An arginine stands out on one helix of the target, a YlbF family regulator, with a glutamate one turn to one side and two leucines to the other. An antibody Fv approaching this surface meets charged and hydrophobic groups within a short span.

The target sequence is: MNLLEDNSAVMGKTRDLCETIANDSYYREVFQKVEKFLGDDEARLSYQSVHESGQALNQKQQSGLQLSDSEIAEFEGARTQLLNNPIASDFMQAQETLDALQSSVSRMVGMTLELGRVPTPEDIAQASGGGCCGGEGGGGGCGC

The starting Fv is: VH: QITLKESGPTLVKPTQTLTLTCTVSGFSLTRYFVHWIRQPPGKALEWLGVIEGSGKTGYNAAFMSRLTITKDNSKNQVVLTMNNMDPVDTATYYCARSDFLSLRFDYWGQGTLVTVSS VL: DIQMTQSPSSLSASVGDRVTITCKASQDILKYLAWYQQKPGKAPKLLIYDATSLQTGVPDRFSGSGYGTDFTFTISSLQPEDIATYFCQQYLLYVTTFGQGTKLEIK

In silico complex, binder last:
Amino acid sequence: MNLLEDNSAVMGKTRDLCETIANDSYYREVFQKVEKFLGDDEARLSYQSVHESGQALNQKQQSGLQLSDSEIAEFEGARTQLLNNPIASDFMQAQETLDALQSSVSRMVGMTLELGRVPTPEDIAQASGGGCCGGEGGGGGCGC
Amino acid sequence: QITLKESGPTLVKPTQTLTLTCTVSGFSLTRYFVHWIRQPPGKALEWLGVIEGSGKTGYNAAFMSRLTITKDNSKNQVVLTMNNMDPVDTATYYCARSDFLSLRFDYWGQGTLVTVSS
Amino acid sequence: DIQMTQSPSSLSASVGDRVTITCKASQDILKYLAWYQQKPGKAPKLLIYDATSLQTGVPDRFSGSGYGTDFTFTISSLQPEDIATYFCQQYLLYVTTFGQGTKLEIK
Repeated sequence: MNLLEDNSAVMGKTRDLCETIANDSYYREVFQKVEKFLGDDEARLSYQSVHESGQALNQKQQSGLQLSDSEIAEFEGARTQLLNNPIASDFMQAQETLDALQSSVSRMVGMTLELGRVPTPEDIAQASGGGCCGGEGGGGGCGC
Repeated sequence: QITLKESGPTLVKPTQTLTLTCTVSGFSLTRYFVHWIRQPPGKALEWLGVIEGSGKTGYNAAFMSRLTITKDNSKNQVVLTMNNMDPVDTATYYCARSDFLSLRFDYWGQGTLVTVSS
Repeated sequence: DIQMTQSPSSLSASVGDRVTITCKASQDILKYLAWYQQKPGKAPKLLIYDATSLQTGVPDRFSGSGYGTDFTFTISSLQPEDIATYFCQQYLLYVTTFGQGTKLEIK
């Protein structure tokens, strides 16, 4: 068993963070865009169609087979249909927003574990520019 | 806030295997594609391959027999492995991002020069 | 594979000149052509996408035109900071290819 107890102080604050996210007016709008997409058959199928067409064409190219003009036209049609669907467009922007939130939270937690203290804005800025083994100005503190 | 950074050895001997790691931040490897591109000194860019959000891969046919691209979504890392290196493979190696719709490269890593010599 | 033929391979021009670079695709790539600027020792920077669309933050002296197989990149009035290598990329499908580049120098 590798998880903290539900009643720990750390897990209590983690639940508070989750409640804050769930009740935030900005993120509530983002969640609504995701729900709208999941409930819209045309948008979902359009999104899935581009993924499936692209993967099929990629697999065909890896096999050394030449793509036909009709296969390329079908993929282009699917791509265009998806880009013109506002529900799908909103969903993709919402995914990007949620990814950014998750990345920011994970970075803060990860840096705290690494430093043994809460990172300052300067610590965060330095880590962003540095990367693993990179030549960022703050030194080579990454774990590469 | 979106970054990609290449890391790995800068000197490799002929016949050895090159392993490069692209570490990403600010986006999800499950939703975006990561590509490897190289540029020999003074020469054109060459696309090497891609790993999709799903984990499926595509390779340039000229390099297909020597390339493997893998990733670890939880570590935010994409790994290029290239076997049987030759001095003609000396180049700056980049990773770059695209999505499944727009296959142009909106964000690039800074690149890492790999020299292949005895 | 879709081959991209870019011309000229090098170009020398004076500040204020109009500069034109072309790319020709070996088959129809619709609008799916991007133009990049690459300064020595730096990663490429996206300038133009979908043949004609200006990337955010890119000066409007840069422009692109074309559709299908013949594409043109223009700098309307060359500035000293525009010294770089410029290249095109086709991205109709997953397998993408680049033009060989045009090295732009100031006379």

All structures and binding outcomes here are computational estimates, and none has been measured. Antibody residues carry H: for the heavy chain or L: for the light, numbered sequentially along each, while target residues have no prefix.

The arginine is Arg79. In the starting model it hydrogen-bonds to the backbones of H:Leu101 in CDR-H3 and L:Leu92 in CDR-L3. Each mutant is made from the best design so far, called the parent, and compared with it.

H:G58A adds a methyl group to a CDR-H2 glycine that grazes Asn58 and Gln62. By prediction, this is probably a neutral change, and the parent stays. The alanine rests against Gln62, and the pose shifts so that L:Leu93 gains Gln61 while H:Leu101 loses its packing against Arg79. Gains and losses may cancel.

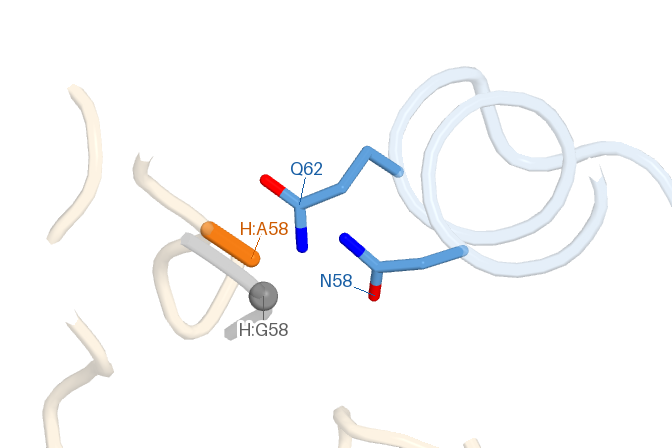
H:G58A is shown with the old residue in gray, the new in orange, and the target's Asn58 and Gln62 in blue. Each close-up shows one of several predicted models, with close polar atoms joined by dashes; the text goes by what most predictions agree on, which may be fewer bonds.

H:F100L and L:L92W come together. H:Phe100 in CDR-H3 nestles among Tyr47, Val50, His51, Leu82 and Met92, while L:Leu92 touches Ile72 besides bonding to Arg79. Set against the parent, the mutant has inferior predicted binding. No reliable pose emerges, so its contacts are unknown. Leucine may underfill the phenylalanine's pocket, or tryptophan may crowd Ile72.

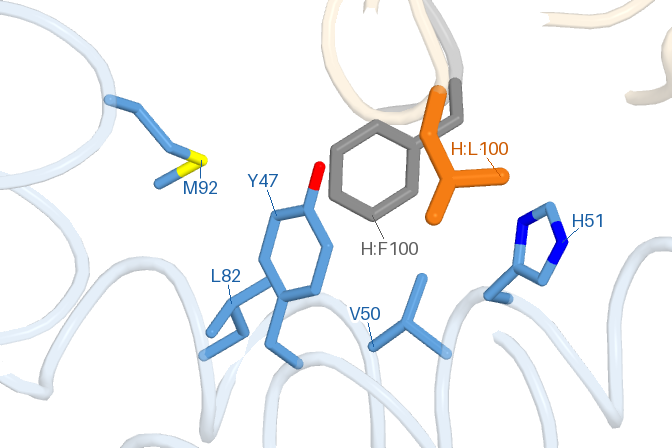
H:F100L is shown among Tyr47, Val50, His51, Leu82 and Met92.

L:Y91R and L:Y94R replace two CDR-L3 tyrosines, the first brushing Arg79 and the second lying against Gly54 and Asn58. Their joint effect is to lower predicted affinity. The complex cannot be modelled with confidence, though added positive charge near Arg79 and lost aromatic packing are both plausible causes.

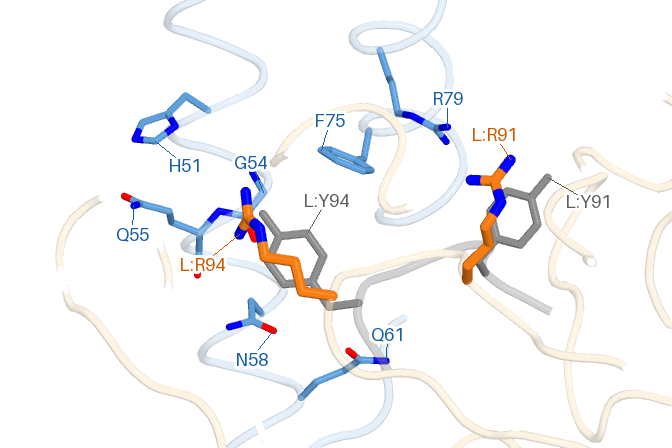
L:Y91R and L:Y94R appear with target residues including Gly54, Asn58 and Arg79.

L:L92F alone changes the leucine that touches Ile72 and bonds through its backbone to Arg79. The computed verdict is a probably weaker binder. Its placement is uncertain too. Both mutants with an aromatic ring here fare worse, which suggests limited room beside Ile72.

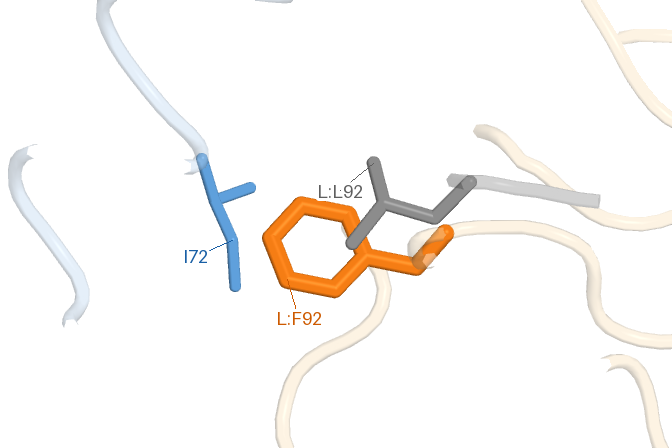
L:L92F is laid onto the parent's pose beside Ile72.

H:E52D shortens a CDR-H2 glutamate that lies against Gln55 and hydrogen-bonds to it. Compared with the parent, its predicted binding is far superior, and it becomes the new parent. Aspartate keeps the hydrogen bond without the packing, while L:Leu93 gains Gln61 and H:Ser28 stops pressing on Asp99. A shorter side chain may make the same bond at less cost in flexibility, but the contacts hardly explain so large a gain.

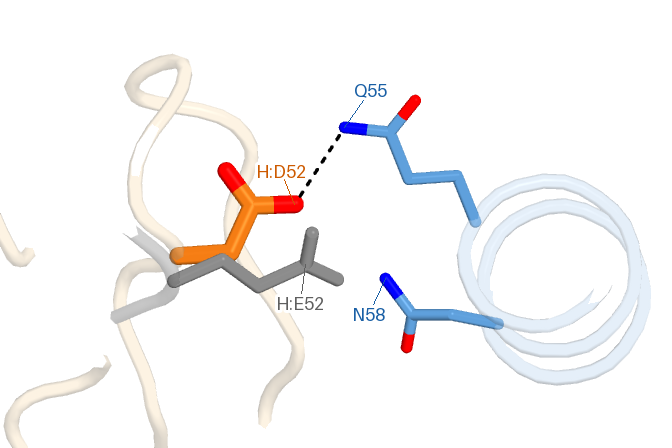
H:E52D is shown beside Gln55 and Asn58.

L:L30Y replaces a CDR-L1 leucine that leans on Glu76. The substitution raises predicted affinity and is carried forward. The pose shifts, with tyrosine still against Glu76. Its flat ring may cover more of the helix surface than the branched leucine does.

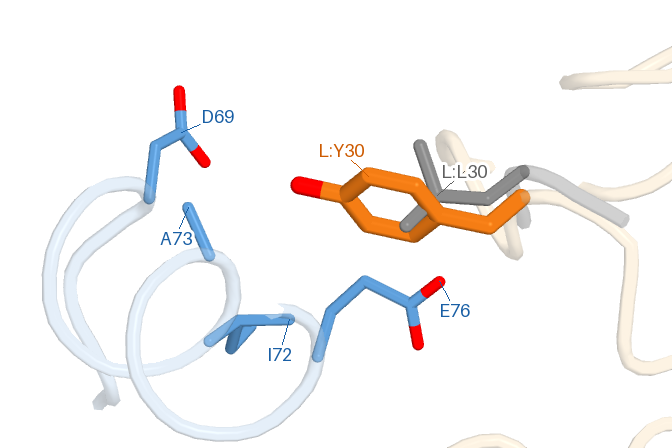
L:L30Y appears with Asp69, Ile72, Ala73 and Glu76.

H:F100Q changes the phenylalanine enclosed by Tyr47, Val50, His51, Leu82 and Met92, and L:V95R changes a CDR-L3 valine touching Gln61. The pair probably makes a far worse binder, as modelled. Glutamine retains only His51, to which it hydrogen-bonds, while arginine still meets Gln61. The pose moves, and packing is lost between H:Lys56 and Gln55, H:Leu101 and Arg79, and L:Leu93 and Leu57. Vacating a largely hydrophobic pocket is a likely cost, although neither substitution is tested alone.

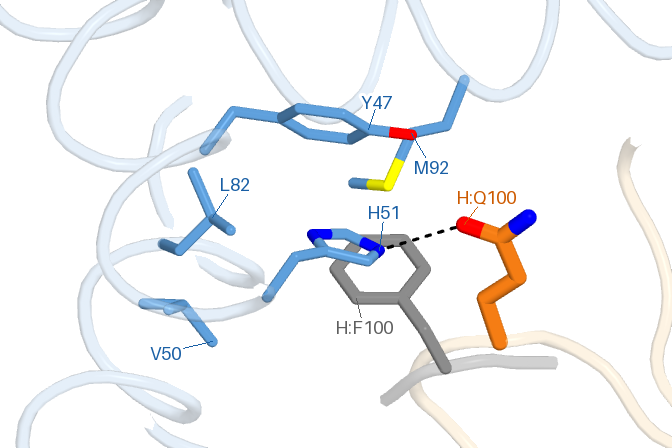
H:F100Q is shown among Tyr47, Val50, His51, Leu82 and Met92.

H:Y32H and L:Y32V alter the first CDR of each chain. H:Tyr32 hydrogen-bonds to Glu96, and L:Tyr32 bonds to Glu76 while lying across Glu76 and Arg79. Against the parent, this mutant's computed binding is superior, and both substitutions are kept. Histidine preserves the Glu96 bond, whereas valine scarcely reaches the old partners. In the shifted pose, H:Arg97 forms a salt bridge with Glu96 and L:Tyr30 gains Ala73, though L:Leu92 loses its bond to Arg79. Smaller side chains may let the Fv settle differently, but the credit cannot be divided.

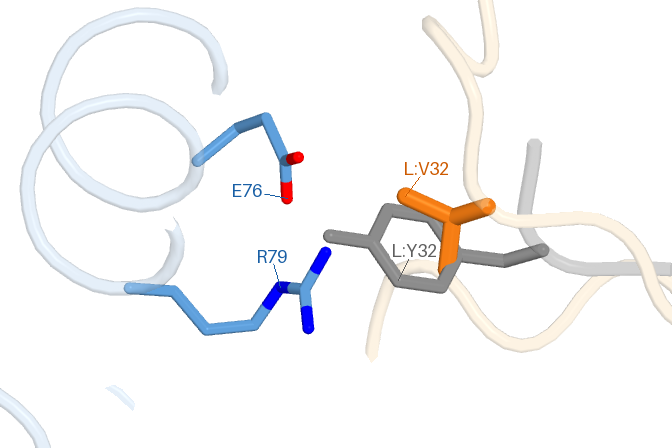
L:Y32V is shown beside Glu76 and Arg79.

L:Y30F removes the hydroxyl from the tyrosine now covering Ala73 and Glu76. This leaves predicted affinity essentially unchanged, and tyrosine stays. Phenylalanine covers the same residues, suggesting that the ring does the work at this position.

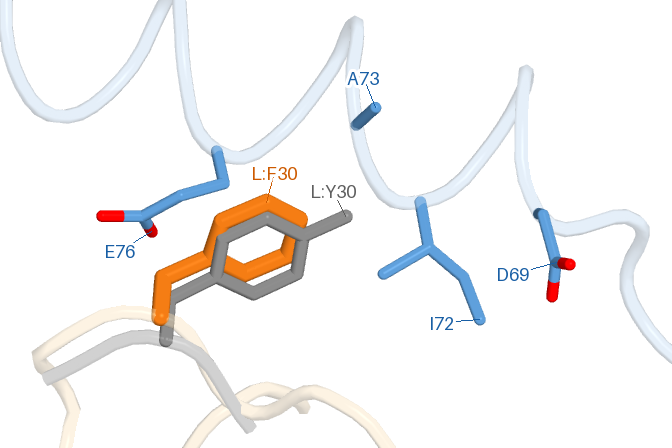
L:Y30F appears with Asp69, Ile72, Ala73 and Glu76.

H:Y59F makes the same change in CDR-H2, at a residue whose backbone hydrogen-bonds to Gln62. The calculation marks it as probably neutral, and the parent stands. The bond persists, as expected of a main-chain contact that does not involve the hydroxyl.

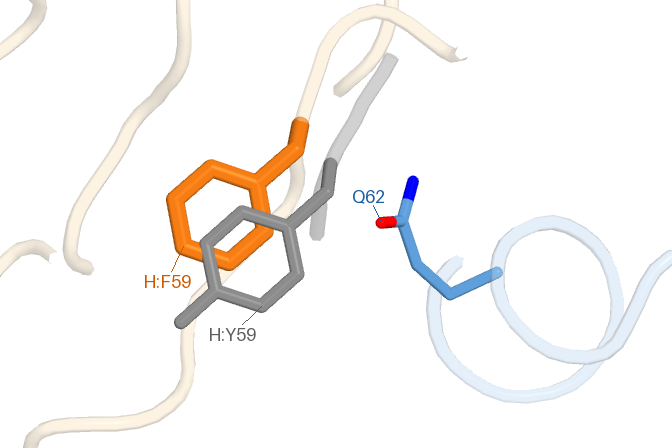
H:Y59F is shown beside Gln62.

H:L101Y enlarges the CDR-H3 leucine that touches Arg79, Leu82, Leu83 and Met92 and bonds to Arg79 through its backbone. Mutant and parent are nearly indistinguishable in predicted binding, so leucine remains. Tyrosine keeps the hydrophobic partners but loses both kinds of contact with Arg79. Its larger surface may offset that loss.

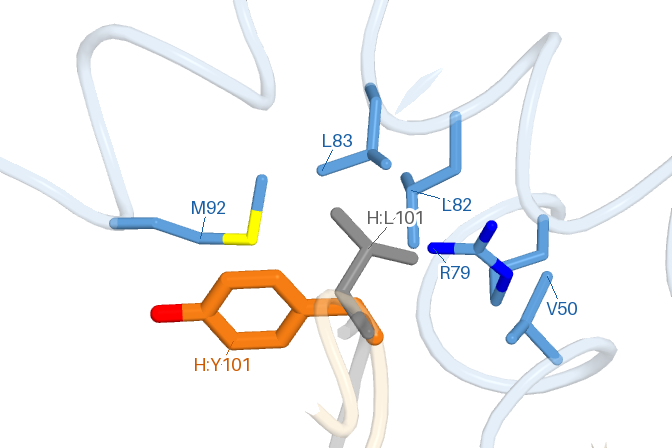
H:L101Y appears among Val50, Arg79, Leu82, Leu83 and Met92.

H:K56N replaces a CDR-H2 lysine that lies along Gln55. The change keeps expected affinity about level and is not retained. Asparagine only skims Gln55 and Gln59, and a shift in pose brings L:Lys45 against Gly137. Either the lysine's packing is worth little or the new contact compensates.

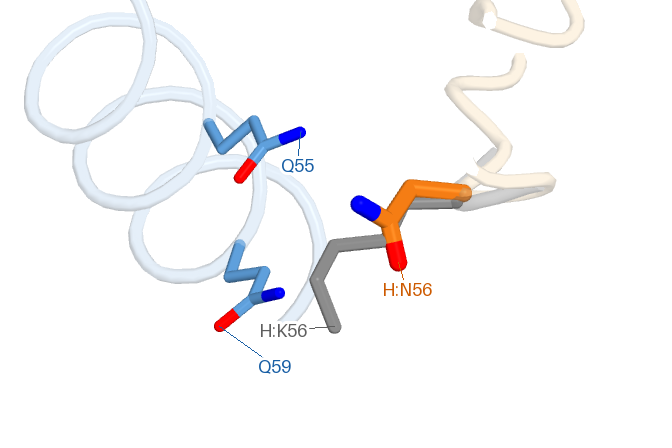
H:K56N is shown beside Gln55 and Gln59.

L:V32E puts an acid in place of the valine at the fringe of Glu76 and Arg79. The prediction is a probably poorer binder. Glutamate touches both and forms a salt bridge with Arg79, but sits close to the negative charge of Glu76. As the pose shifts, L:Tyr30 loses Ala73 and L:Leu93 trades Leu57 for Ile72. Repulsion and disturbed packing seem to outweigh the salt bridge.

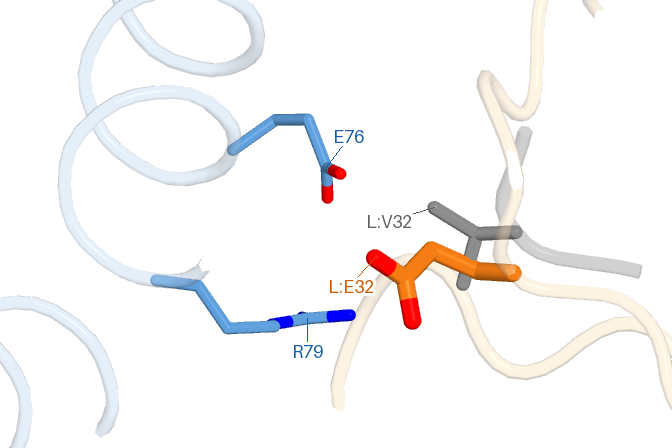
L:V32E appears with Glu76 and Arg79.

H:S102G strips the side chain from a CDR-H3 serine in slight contact with Arg79. Next to the parent, its modelled binding is inferior. Glycine makes no lasting contact, and H:Asp52, H:Ser54 and H:Lys56 lose their hold on Gln55. H:Arg104 comes near the similarly charged Arg79, although L:Lys31 gains Thr80 and L:Val32 settles against Glu76. Serine may help shape the loop, with glycine's flexibility disturbing distant contacts.

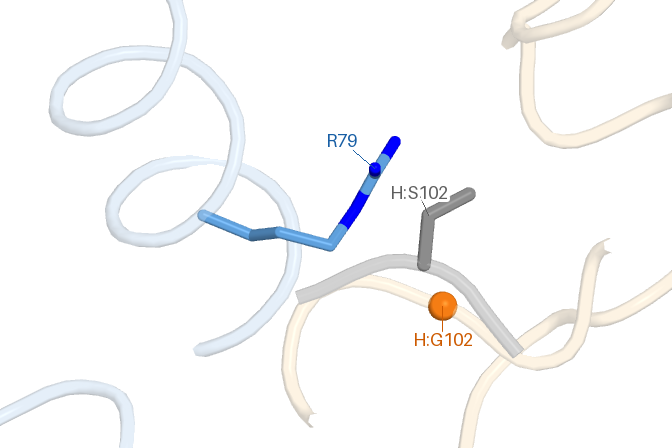
H:S102G is shown beside Arg79.

H:S28K and H:S102W enlarge two serines, one in CDR-H1 with a backbone bond to Asp99 and the other grazing Arg79. Together they lower predicted affinity. Lysine lies against Asp99 and hydrogen-bonds to Gln102, while tryptophan spreads over Glu76, Arg79 and Leu83. Elsewhere H:Arg31 adds packing with Asp99, L:Leu93 meets Gln61, and L:Leu92 regains its Arg79 bond. These added contacts do not explain the decline, and neither substitution can be singled out.

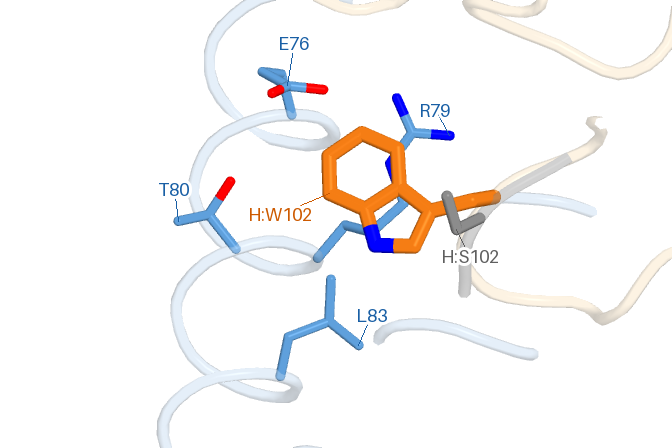
H:S102W appears with Glu76, Arg79, Thr80 and Leu83.

The best design overall carries H:E52D, L:L30Y, H:Y32H and L:Y32V. It is predicted to bind far better than the starting Fv, and its interface is modelled with confidence.

Its sequence is: VH: QITLKESGPTLVKPTQTLTLTCTVSGFSLTRHFVHWIRQPPGKALEWLGVIDGSGKTGYNAAFMSRLTITKDNSKNQVVLTMNNMDPVDTATYYCARSDFLSLRFDYWGQGTLVTVSS VL: DIQMTQSPSSLSASVGDRVTITCKASQDIYKVLAWYQQKPGKAPKLLIYDATSLQTGVPDRFSGSGYGTDFTFTISSLQPEDIATYFCQQYLLYVTTFGQGTKLEIK

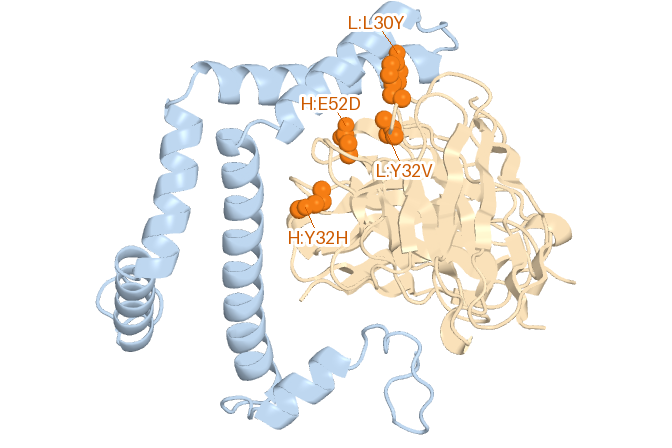
The final complex is shown with the target in pale blue, the binder in pale orange, and side chains that differ from the start as orange spheres.

The predictions favor a hydrophobic centre supplied by CDR-H3. H:Phe100 fills the pocket of Tyr47, Val50, His51, Leu82 and Met92, and H:Leu101, for which tyrosine serves about equally, covers Leu82, Leu83 and Met92. CDR-L3 extends this surface with L:Leu92 on Ile72, L:Leu93 on Leu57 and Phe75, and L:Tyr94 on Gln55 and Asn58. An aromatic ring at L:30, with or without a hydroxyl, suits Ala73 and Glu76.

Around that centre they favor a short acid at H:52 for Gln55, and histidine at H:32 combined with valine at L:32. Salt bridges join H:Arg31 to Asp99, H:Arg97 to Glu96, and L:Asp50 to Arg79.

They disfavor an aromatic ring at L:92 and glycine at H:102. On the weaker evidence of paired substitutions, they also disfavor replacing H:Phe100, placing arginines in CDR-L3, and enlarging H:Ser28 and H:Ser102 together. Glutamate at L:32 is best avoided as well, probably because an acid that reaches Arg79 from there must also face Glu76.